# Recognition of a DUF2620 domain-containing protein by an antibody Fv

An arginine on a surface loop, able both to pair with acids and to stack against aromatic rings, was the most distinctive residue of this site on a DUF2620 domain-containing protein. Loops and helices bearing charged and nonpolar side chains made up the rest. All structures and binding changes described here were predicted by computation, not observed in experiments.

Target sequence: MTKILTGGVGKAEVTEAIGKLGIDSLDVVASSDMDAAMKLRAGQADYYLGTCHTGAGASLGVLVGLMGSAACHTFGRSVPTEEKITELLADGKKVFGFSMDQIDVIAPLMARAIAARG

Starting antibody Fv: VH: EVQLLESGGGLVQPGGSLRLSCAASGFTVSNYRMSWVRQAPGKGLEWVSSIGVVVGLTYYADSVKGRFTISRDNSKNTLYLQMNSLRAEDTAVYYCARVNYPGDGGGSAMDVWGQGTTVTVSS VL: QAVLTQPASLSASPGASASLTCTLRSGSNVDYYDIYWYQQKPGSPPQYLLRYYSDSSKQQGSGVPSRFSGSKDASANAGILLISGLQSEDEADYYCMIRHLIRAVFGGGTKLTVL

Computed backbone of the complex, before any changes:
């Protein structure tokens, strides 16, 4: 069971969008930035999907501070390809940030790519 | 040439049902977010419903949730809006629109619109 | 939930400029939103004009003249559509739009008259 934590301004909407996919291998739970960072460091969760108003960078600040920048990636205001997401997951990225107005596109793409790994 | 063509509008009594169609050409419907937007006579634009890329997650305005259903048939490259329990306030021109994918700068514009189809709900 | 307010009408002379505003309600910050603009002429569907987020993140719609441009007035919490060099063909209804989370929200529209 792969555990995904959601955060930021649209965490409820990301949780709902992924839940609607019905992927049995995923467990999606809304969290806070501090709680998510601690669970990720302890191996009690696998991924964090954070939403912000766009490109500000501050939406992932706690996660970058506790997980290190190498584990984090923001799409800013862009929508990634499935190939790019797969590449980032293979590189060990665990914390992802994206714009709240792209939830309906990015949340399903992330969930499917994460599920395909395991 | 990218085009959208709505059909299926008409006159219907309150409580009735109607299904709108939006035939797409020049692009593959499942590769884009698609939306229905309506405009009551003499009024502004109101977003009604959207269907997402590939997986097809659906979203609705509060005013129509539970009564309207957006769907698509990829083999016919066609978007649908099933409207049930129609009310007088549903009277409008209904447009389908394609939502563009954001490029490197972000954003999700409704960049292609159909001509609209008119729905009149009257006793 | 965000609500957009546009003035109902605006008049300007040919060759002049028109500045159309789209104000977000209190509790929402225009700096966080892409502002989309659409033009609608009588009997026709809307046509996409442009999107403005910032000077480094904006998009002109296909075939839309450069005399149409977007900006924001942060002190007024508003998006702005500027039309310079007004022509009679610019007489139309203009709608702003934002996306809030998953939903699209339109303003009430402004009727621009070119006299």
């Amino acid at each position: 069971m792969t555990k995904i934590l959601t955060g930021g301004v649209g965490k409820a909407e990301v949780t709902e969008a992924i839940g609607k996919l019905g992927i049995d291998s995923l467990d999606v739970v809304a969290s806070s930035d501090m709680d998510a960072a601690m669970k990720l460091r302890a191996g009690q969760a696998d991924y964090y999907l954070g939403t912000c108003h766009t490109g500000a960078g501050a939406s992932l600040g706690v996660l970058v501070g506790l997980m290190g920048s190498a584990a984090c990636h923001t799409f800013g205001r862009s929508v990634p390809t499935e190939e790019k997401i797969t590449e980032l997951l293979a590189d060990g990225k665990k914390v992802f940030g994206f714009s709240m107005d792209q939830i309906d596109v990015i949340a399903p793409l992330m969930a499917r790519a994460i599920a395909a790994r395991g | 040439e990218v085009q959208l063509l709505e059909s299926g509008g008409g006159l219907v009594q309150p409580g009735g049902s109607l299904r709108l169609s939006c035939a797409a050409s020049g692009f593959t419907v499942s590769n884009y977010r698609m939306s229905w937007v309506r405009q009551a006579p003499g009024k502004g634009l109101e977003w009604v419903s959207s269907i997402g890329v590939v997986v097809g997650l659906t979203y609705y305005a509060d005013s129509v949730k539970g009564r309207f259903t957006i769907s698509r048939d990829n083999s016919k490259n066609t978007l649908y809006l099933q409207m049930n329990s129609l009310r007088a306030e549903d009277t409008a021109v209904y447009y389908c629109a394609r939502v563009n994918y954001p490029g490197d700068g972000g954003g999700s514009a409704m960049d292609v619109w159909g001509q609209g189809t008119t729905v009149t709900v009257s006793s | 939930q965000a609500v957009l307010t546009q003035p109902a009408s605006l008049s300007a002379s040919p060759g002049a400029s028109a500045s159309l505003t789209c104000t977000l309600r209190s509790g929402s910050n225009v700096d966080y939103y892409d502002i989309y603009w659409y033009q609608q002429k009588p009997g026709s569907p809307p046509q996409y004009l442009l999107r403005y987020y910032s000077d480094s993140s904006k998009q002109q719609g296909s075939g839309v003249p450069s005399r149409f441009s977007g900006s924001k007035d942060a002190s007024a919490n508003a998006g702005i559509l500027l039309i310079s060099g007004l022509q009679s063909e610019d007489e139309a209804d203009y709608y702003c739009m934002i996306r809030h989370l998953i939903r699209a929200v339109f303003g009430g529209g402004t009727k621009l008259t070119v006299l």

Heavy-chain residues carry the prefix H:, light-chain residues L:, and target residues no prefix. Numbering runs sequentially along each chain. Each mutant was made from the best design so far, the current lead, and compared with it.

## H:G103L

When H:G103L was introduced into the starting design, predicted binding improved. The start had no reliably modelled position on the target, and the new H:Leu103 in CDR-H3 made no lasting contact, so contacts did not explain the gain. Replacing a flexible glycine may have narrowed the range of shapes open to the loop. This mutant became the current lead.

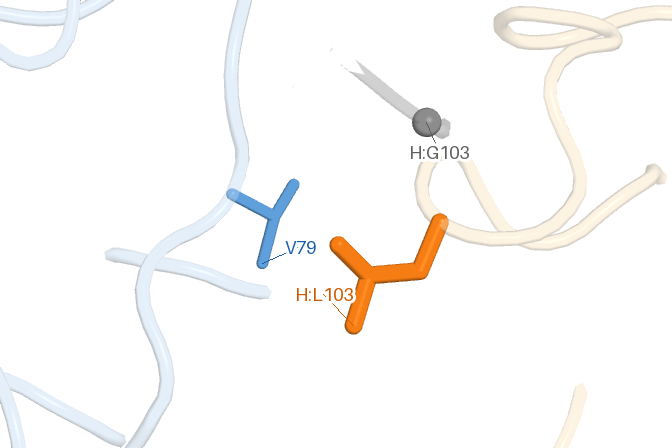
H:G103L is shown with Val79, with the old side chain in gray, the new one in orange and the target in blue. These views use one predicted model apiece and draw its polar contacts as dashes; the description keeps to bonds found in a majority of the models.

## H:G52Y

All told, the H:G52Y mutant was predicted to bind far more weakly. In the lead, H:Gly52 of CDR-H2 just grazed Asp104, whereas with tyrosine the antibody could no longer be placed with confidence. Glycine allows a very close approach, and there was probably no room for an aromatic ring. The glycine was retained.

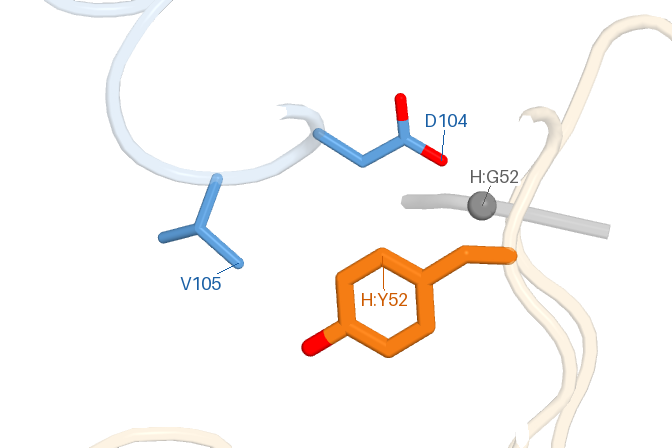
H:G52Y is shown with the target's Asp104 and Val105.

## L:Y33F+L:Y53G

Set against the current lead, L:Y33F+L:Y53G fell far short in predicted binding. L:Tyr33 in CDR-L1 had hydrogen-bonded to His53, and L:Tyr53 in CDR-L2 had rested against Arg77. The mutations removed the hydroxyl of the first and the whole side chain of the second, and no dependable model of the complex emerged. Either loss, or both, could have been responsible. Both tyrosines stayed.

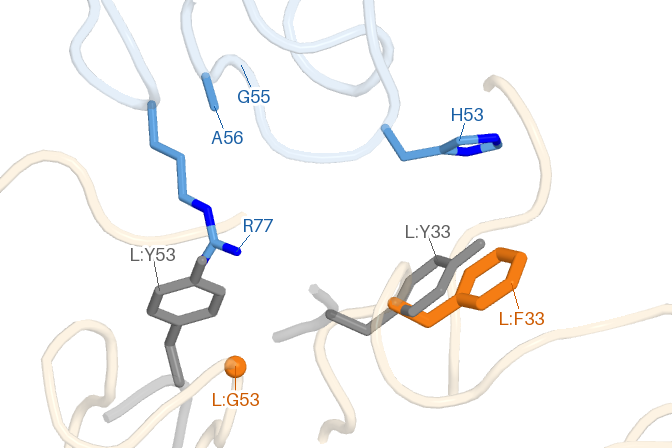
L:Y33F+L:Y53G is shown with the target's His53, Gly55, Ala56 and Arg77.

## H:L103Y+L:I102R

Had H:L103Y+L:I102R been adopted, the target would have been held about as tightly, by prediction. In CDR-L3, L:Ile102 had only brushed Asp104, while arginine lay against Glu13 and Met100 and formed a salt bridge with Glu13. H:Tyr103 made a glancing contact with Val79, where leucine had had no steady partner.

Elsewhere, the heavy chain gained packing on Asp104 and Ala17, and L:Asp34 no longer sat near the like-charged Asp101. These apparent benefits brought no net gain, perhaps because stripping water from charged groups offset them. The lead was unchanged.

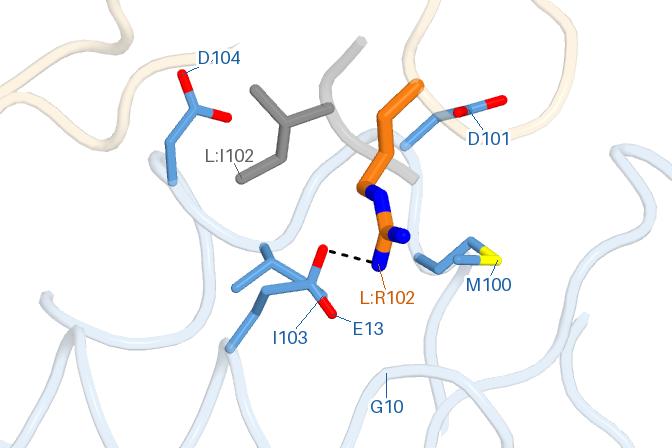
L:I102R is shown with the target's Gly10, Glu13, Met100, Asp101, Ile103 and Asp104.

## H:S108N+L:R99K

When H:S108N+L:R99K was introduced, modelled binding improved. L:Lys99 in CDR-L3 settled against Asp101, which the arginine had scarcely reached, while H:Asn108 in CDR-H3 touched that residue as lightly as serine had. H:Arg33 gained a hydrogen bond to Gln102, H:Val53 and H:Val55 gained packing on Asp104 and Ala17 respectively, and the close approach of L:Asp34 to Asp101 was relieved. Contacts of H:Leu57 with Lys20 and L:Leu101 with Met100 were lost.

The slimmer lysine may have fitted better beside the acidic Asp101, but neither mutation was tested alone. Both were carried into the new lead.

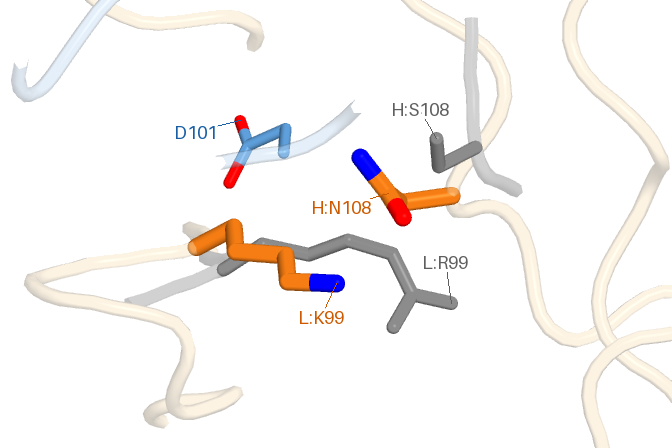
H:S108N+L:R99K is shown with the target's Asp101.

## L:D34G

On balance, the L:D34G mutant was computed to bind much more weakly. L:Asp34 in CDR-L1 had formed a salt bridge with Arg77, and with glycine there the complex had no well-defined arrangement. The likeliest cause was that Arg77 lost its countercharge, although a looser loop could have contributed. The aspartate was kept.

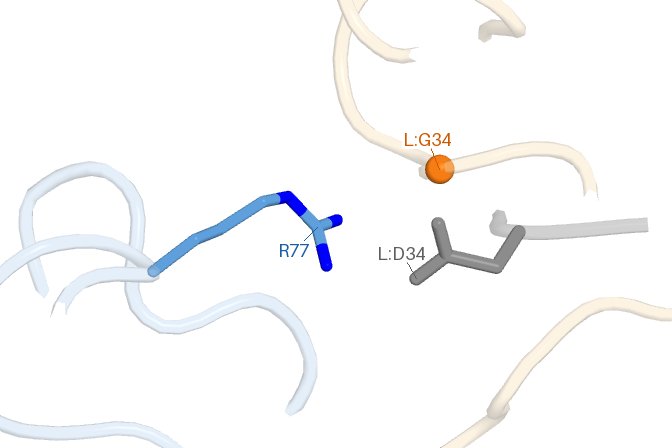
L:D34G is shown with the target's Arg77.

## H:Y101I+H:P102E

In predicted binding, H:Y101I+H:P102E roughly matched the current lead. H:Ile101 in CDR-H3 leaned on Val105 as the tyrosine had, suggesting that this contact needed nonpolar surface rather than a ring as such. H:Glu102 skimmed Val79, whereas the proline had made no persistent contact. The pair was not adopted.

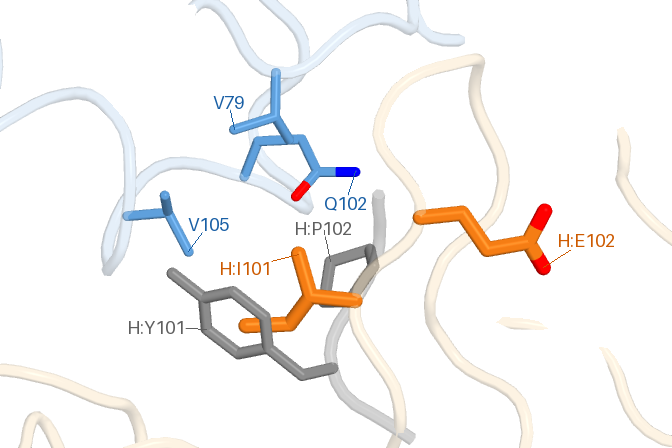
H:Y101I+H:P102E is shown with the target's Val79, Gln102 and Val105.

## H:L57N

Had H:L57N been adopted, the expected hold on the target would have been far weaker. H:Leu57 in CDR-H2 had nestled against Glu16 and Ala17, and the mutant had no trustworthy binding geometry. Asparagine is broadly similar to leucine in shape but polar, so it probably could not replace the hydrophobic contact that supported this orientation on the helix. Leucine remained.

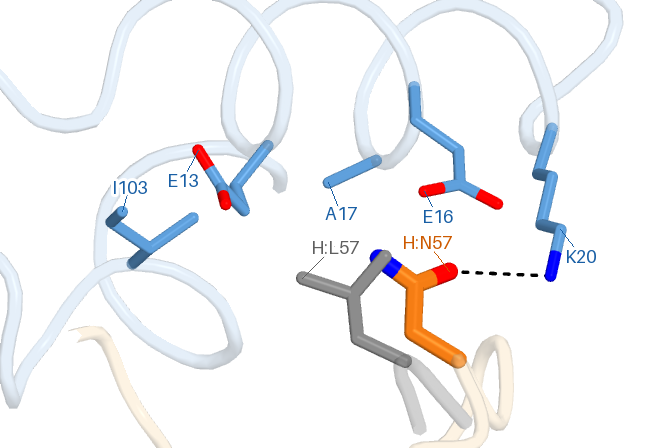
H:L57N is shown with the target's Glu13, Glu16, Ala17, Lys20 and Ile103.

## H:G105Y

When H:G105Y was introduced, predicted binding was left essentially unchanged. H:Gly105 in CDR-H3 had made faint contacts with Arg77, Ser78 and Gln102, and tyrosine made similarly faint ones with Arg77 and Val79. Asp101 gained salt bridges to H:Arg33 and L:Lys99 and a hydrogen bond to H:Asn108, while H:Arg33 lost its bond to Gln102. The position apparently had room for a ring but offered it little to grip. The mutation was set aside.

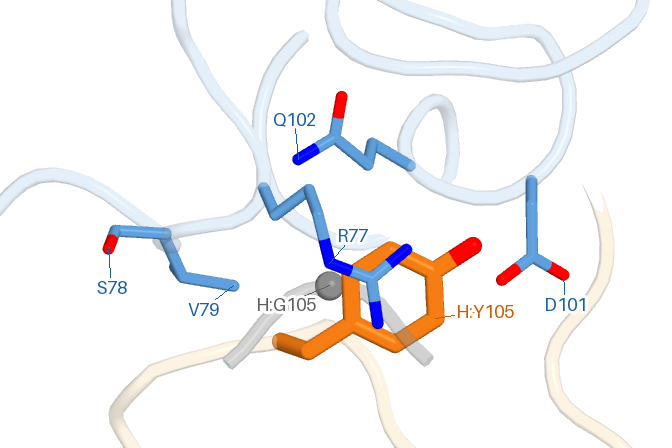
H:G105Y is shown with the target's Arg77, Ser78, Val79, Asp101 and Gln102.

## H:V53Y

All told, the H:V53Y mutant bound more weakly in the model. H:Val53 in CDR-H2 had made a backbone hydrogen bond to Asp104 and packed against both Asp104 and Val105. Tyrosine preserved the bond and the Val105 contact but gave up the packing on Asp104.

Although H:Val54 picked up contacts with both residues, H:Arg33 lost its salt bridge to Asp104 and its hydrogen bond to Gln102, and L:Leu101 left His53. The bulkier side chain seemed to disturb neighbouring interactions worth more than those gained. Valine was retained.

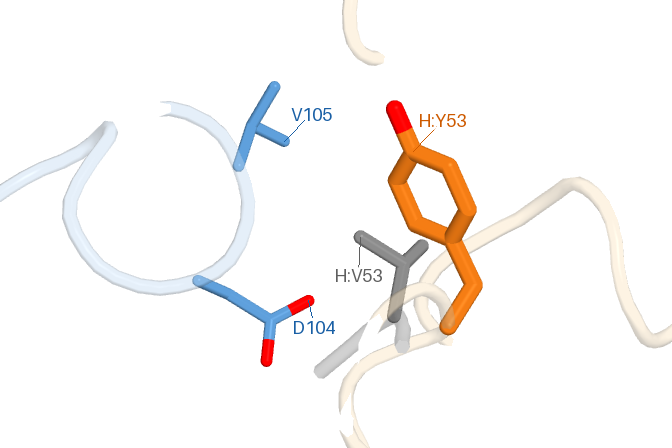
H:V53Y is shown with the target's Asp104 and Val105.

## H:P102E

On its own, H:P102E outperformed the current lead in predicted binding. Neither proline nor glutamate had a steady target partner, so the contacts offered no explanation; a change in CDR-H3 shape or charge was possible. The same mutation had brought no gain to the same lead when paired with H:Y101I, which suggested that the isoleucine carried a cost despite preserving the Val105 contact. H:P102E was carried forward.

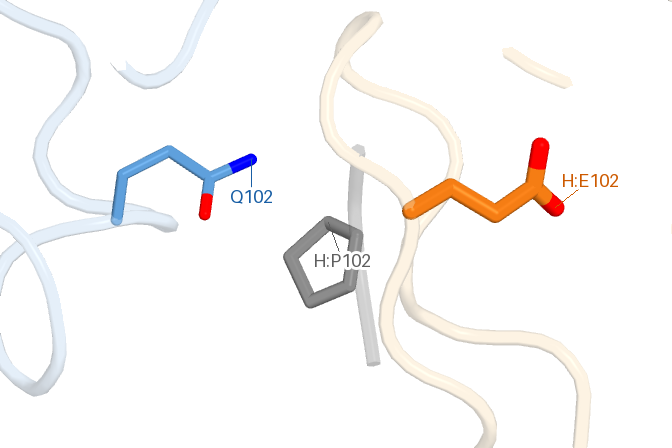
H:P102E is shown with the target's Gln102.

## H:L57D+H:D104G

Had H:L57D+H:D104G been adopted, the predicted hold would have been about equally tight. The antibody shifted on the target, and H:Asp57 lay against Pro108, away from the leucine's partners Glu16 and Ala17. In CDR-H3, H:Gly104 lost the slight contacts that aspartate had made with Arg77 and Ser78. H:Thr58 and H:Tyr59 engaged Lys20 and H:Val54 reached Arg112, while H:Val53 released the target's Asp104 and H:Arg33 released Gln102.

A polar residue could therefore replace H:Leu57 in this setting, unlike in H:L57N. The new orientation may have compensated, though the role of each mutation was unresolved. Neither was kept.

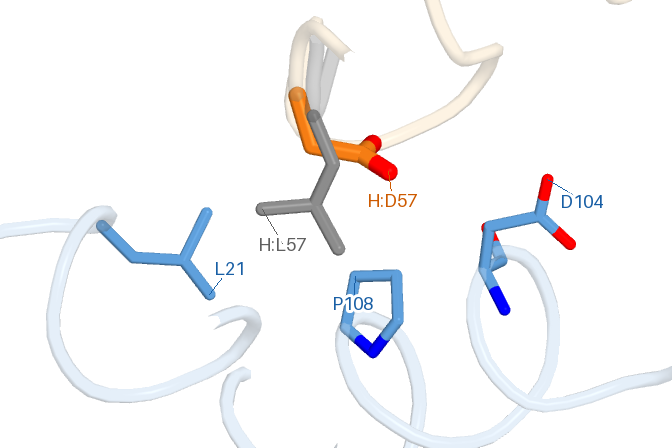
H:L57D is shown with the target's Leu21, Asp104 and Pro108, with the old binder superimposed on the new pose.

## H:V55P+L:S28F

When H:V55P+L:S28F was introduced, computed binding improved. H:Val55 in CDR-H2 had packed against Ala17, Lys20 and Leu21, yet proline only grazed Leu21. In CDR-L1, neither L:Ser28 nor L:Phe28 held a target contact.

The gains appeared elsewhere as the antibody shifted. H:Val54 came to rest on Leu21 and Arg112, and H:Arg33 on Val105, at the expense of the links from H:Val53 to Asp104 and from H:Arg33 to Gln102. Proline may have favored a loop shape that presented its neighbour better, but the credit could not be divided between the mutations. Both entered the lead.

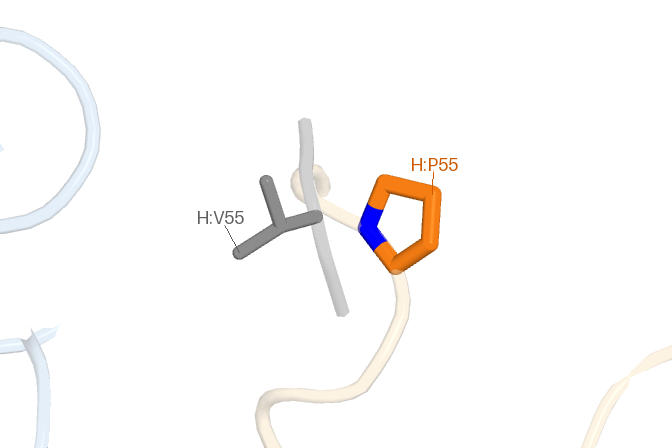
H:V55P is shown with the old binder superimposed on the new pose and no target residue near enough to draw.

## L:L101H

Overall, the L:L101H mutant was predicted to bind more weakly. L:Leu101 in CDR-L3 had packed against Glu13 and Met100, and histidine kept both contacts while adding a hydrogen bond to Glu13. The contacts alone thus did not explain the decline. Partly burying a polar ring beside methionine may have cost more than the bond returned. Leucine was kept.

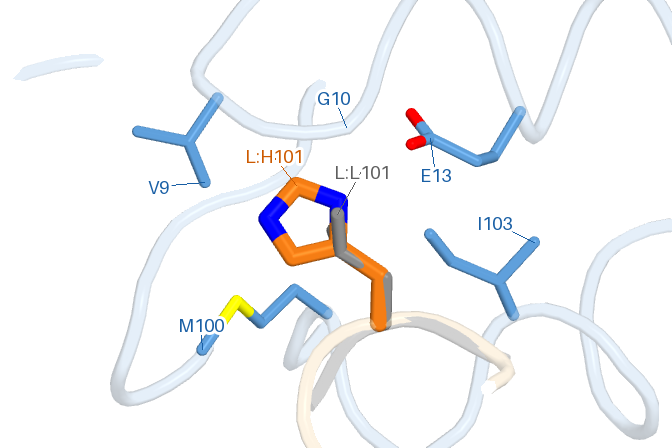
L:L101H is shown with the target's Val9, Gly10, Glu13, Met100 and Ile103.

## The resulting design

The best design of the series carried H:V55P+H:P102E+H:G103L+H:S108N+L:S28F+L:R99K. Its predicted binding was far better than that of the start, and its interface was modelled with confidence.

Final sequence: VH: EVQLLESGGGLVQPGGSLRLSCAASGFTVSNYRMSWVRQAPGKGLEWVSSIGVVPGLTYYADSVKGRFTISRDNSKNTLYLQMNSLRAEDTAVYYCARVNYELDGGGNAMDVWGQGTTVTVSS VL: QAVLTQPASLSASPGASASLTCTLRSGFNVDYYDIYWYQQKPGSPPQYLLRYYSDSSKQQGSGVPSRFSGSKDASANAGILLISGLQSEDEADYYCMIKHLIRAVFGGGTKLTVL

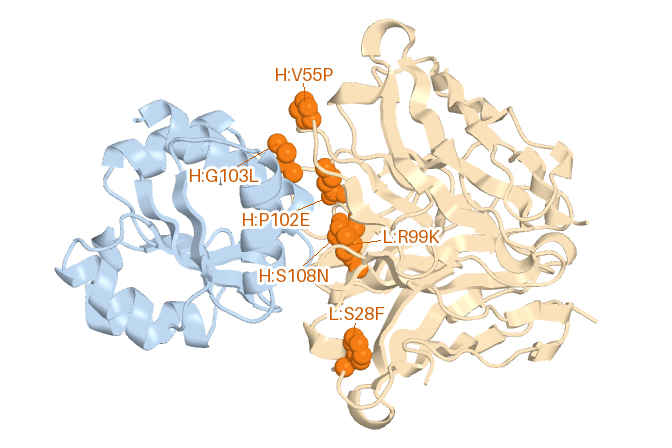
The whole final complex is shown with the target in pale blue, the binder in pale orange and the side chains that differ from the start as orange spheres.

## What this target wanted from a binder

At Arg77, the predictions favored an acid supported by an aromatic ring and a hydroxyl: L:Asp34 supplied the salt bridge, L:Tyr53 the packing and L:Ser57 a hydrogen bond. The acidic Asp101 and Asp104 suited cationic and amide partners. In the final model, H:Arg33 and L:Lys99 formed salt bridges with Asp104, while H:Asn108 hydrogen-bonded to Asp101 and L:Lys99 to its backbone.

Around these charges, the predictions favored nonpolar packing. H:Val54 and H:Leu57 covered the helical surface around Leu21 and Pro108, L:Tyr33 and L:Leu101 lay against Met100, and H:Leu103 met Val79 through both packing and a backbone hydrogen bond. Glutamate in place of H:Pro102 was preferred even without a direct contact.

The predictions argued against bulky rings at H:Gly52 and H:Val53, removal of L:Asp34, and the joint replacement of L:Tyr33 and L:Tyr53. They also disfavored histidine at L:Leu101 and asparagine at H:Leu57, where aspartate was tolerated in a double mutant with a shifted orientation. An added hydrogen bond or salt bridge was not, by itself, a reliable sign of stronger predicted binding.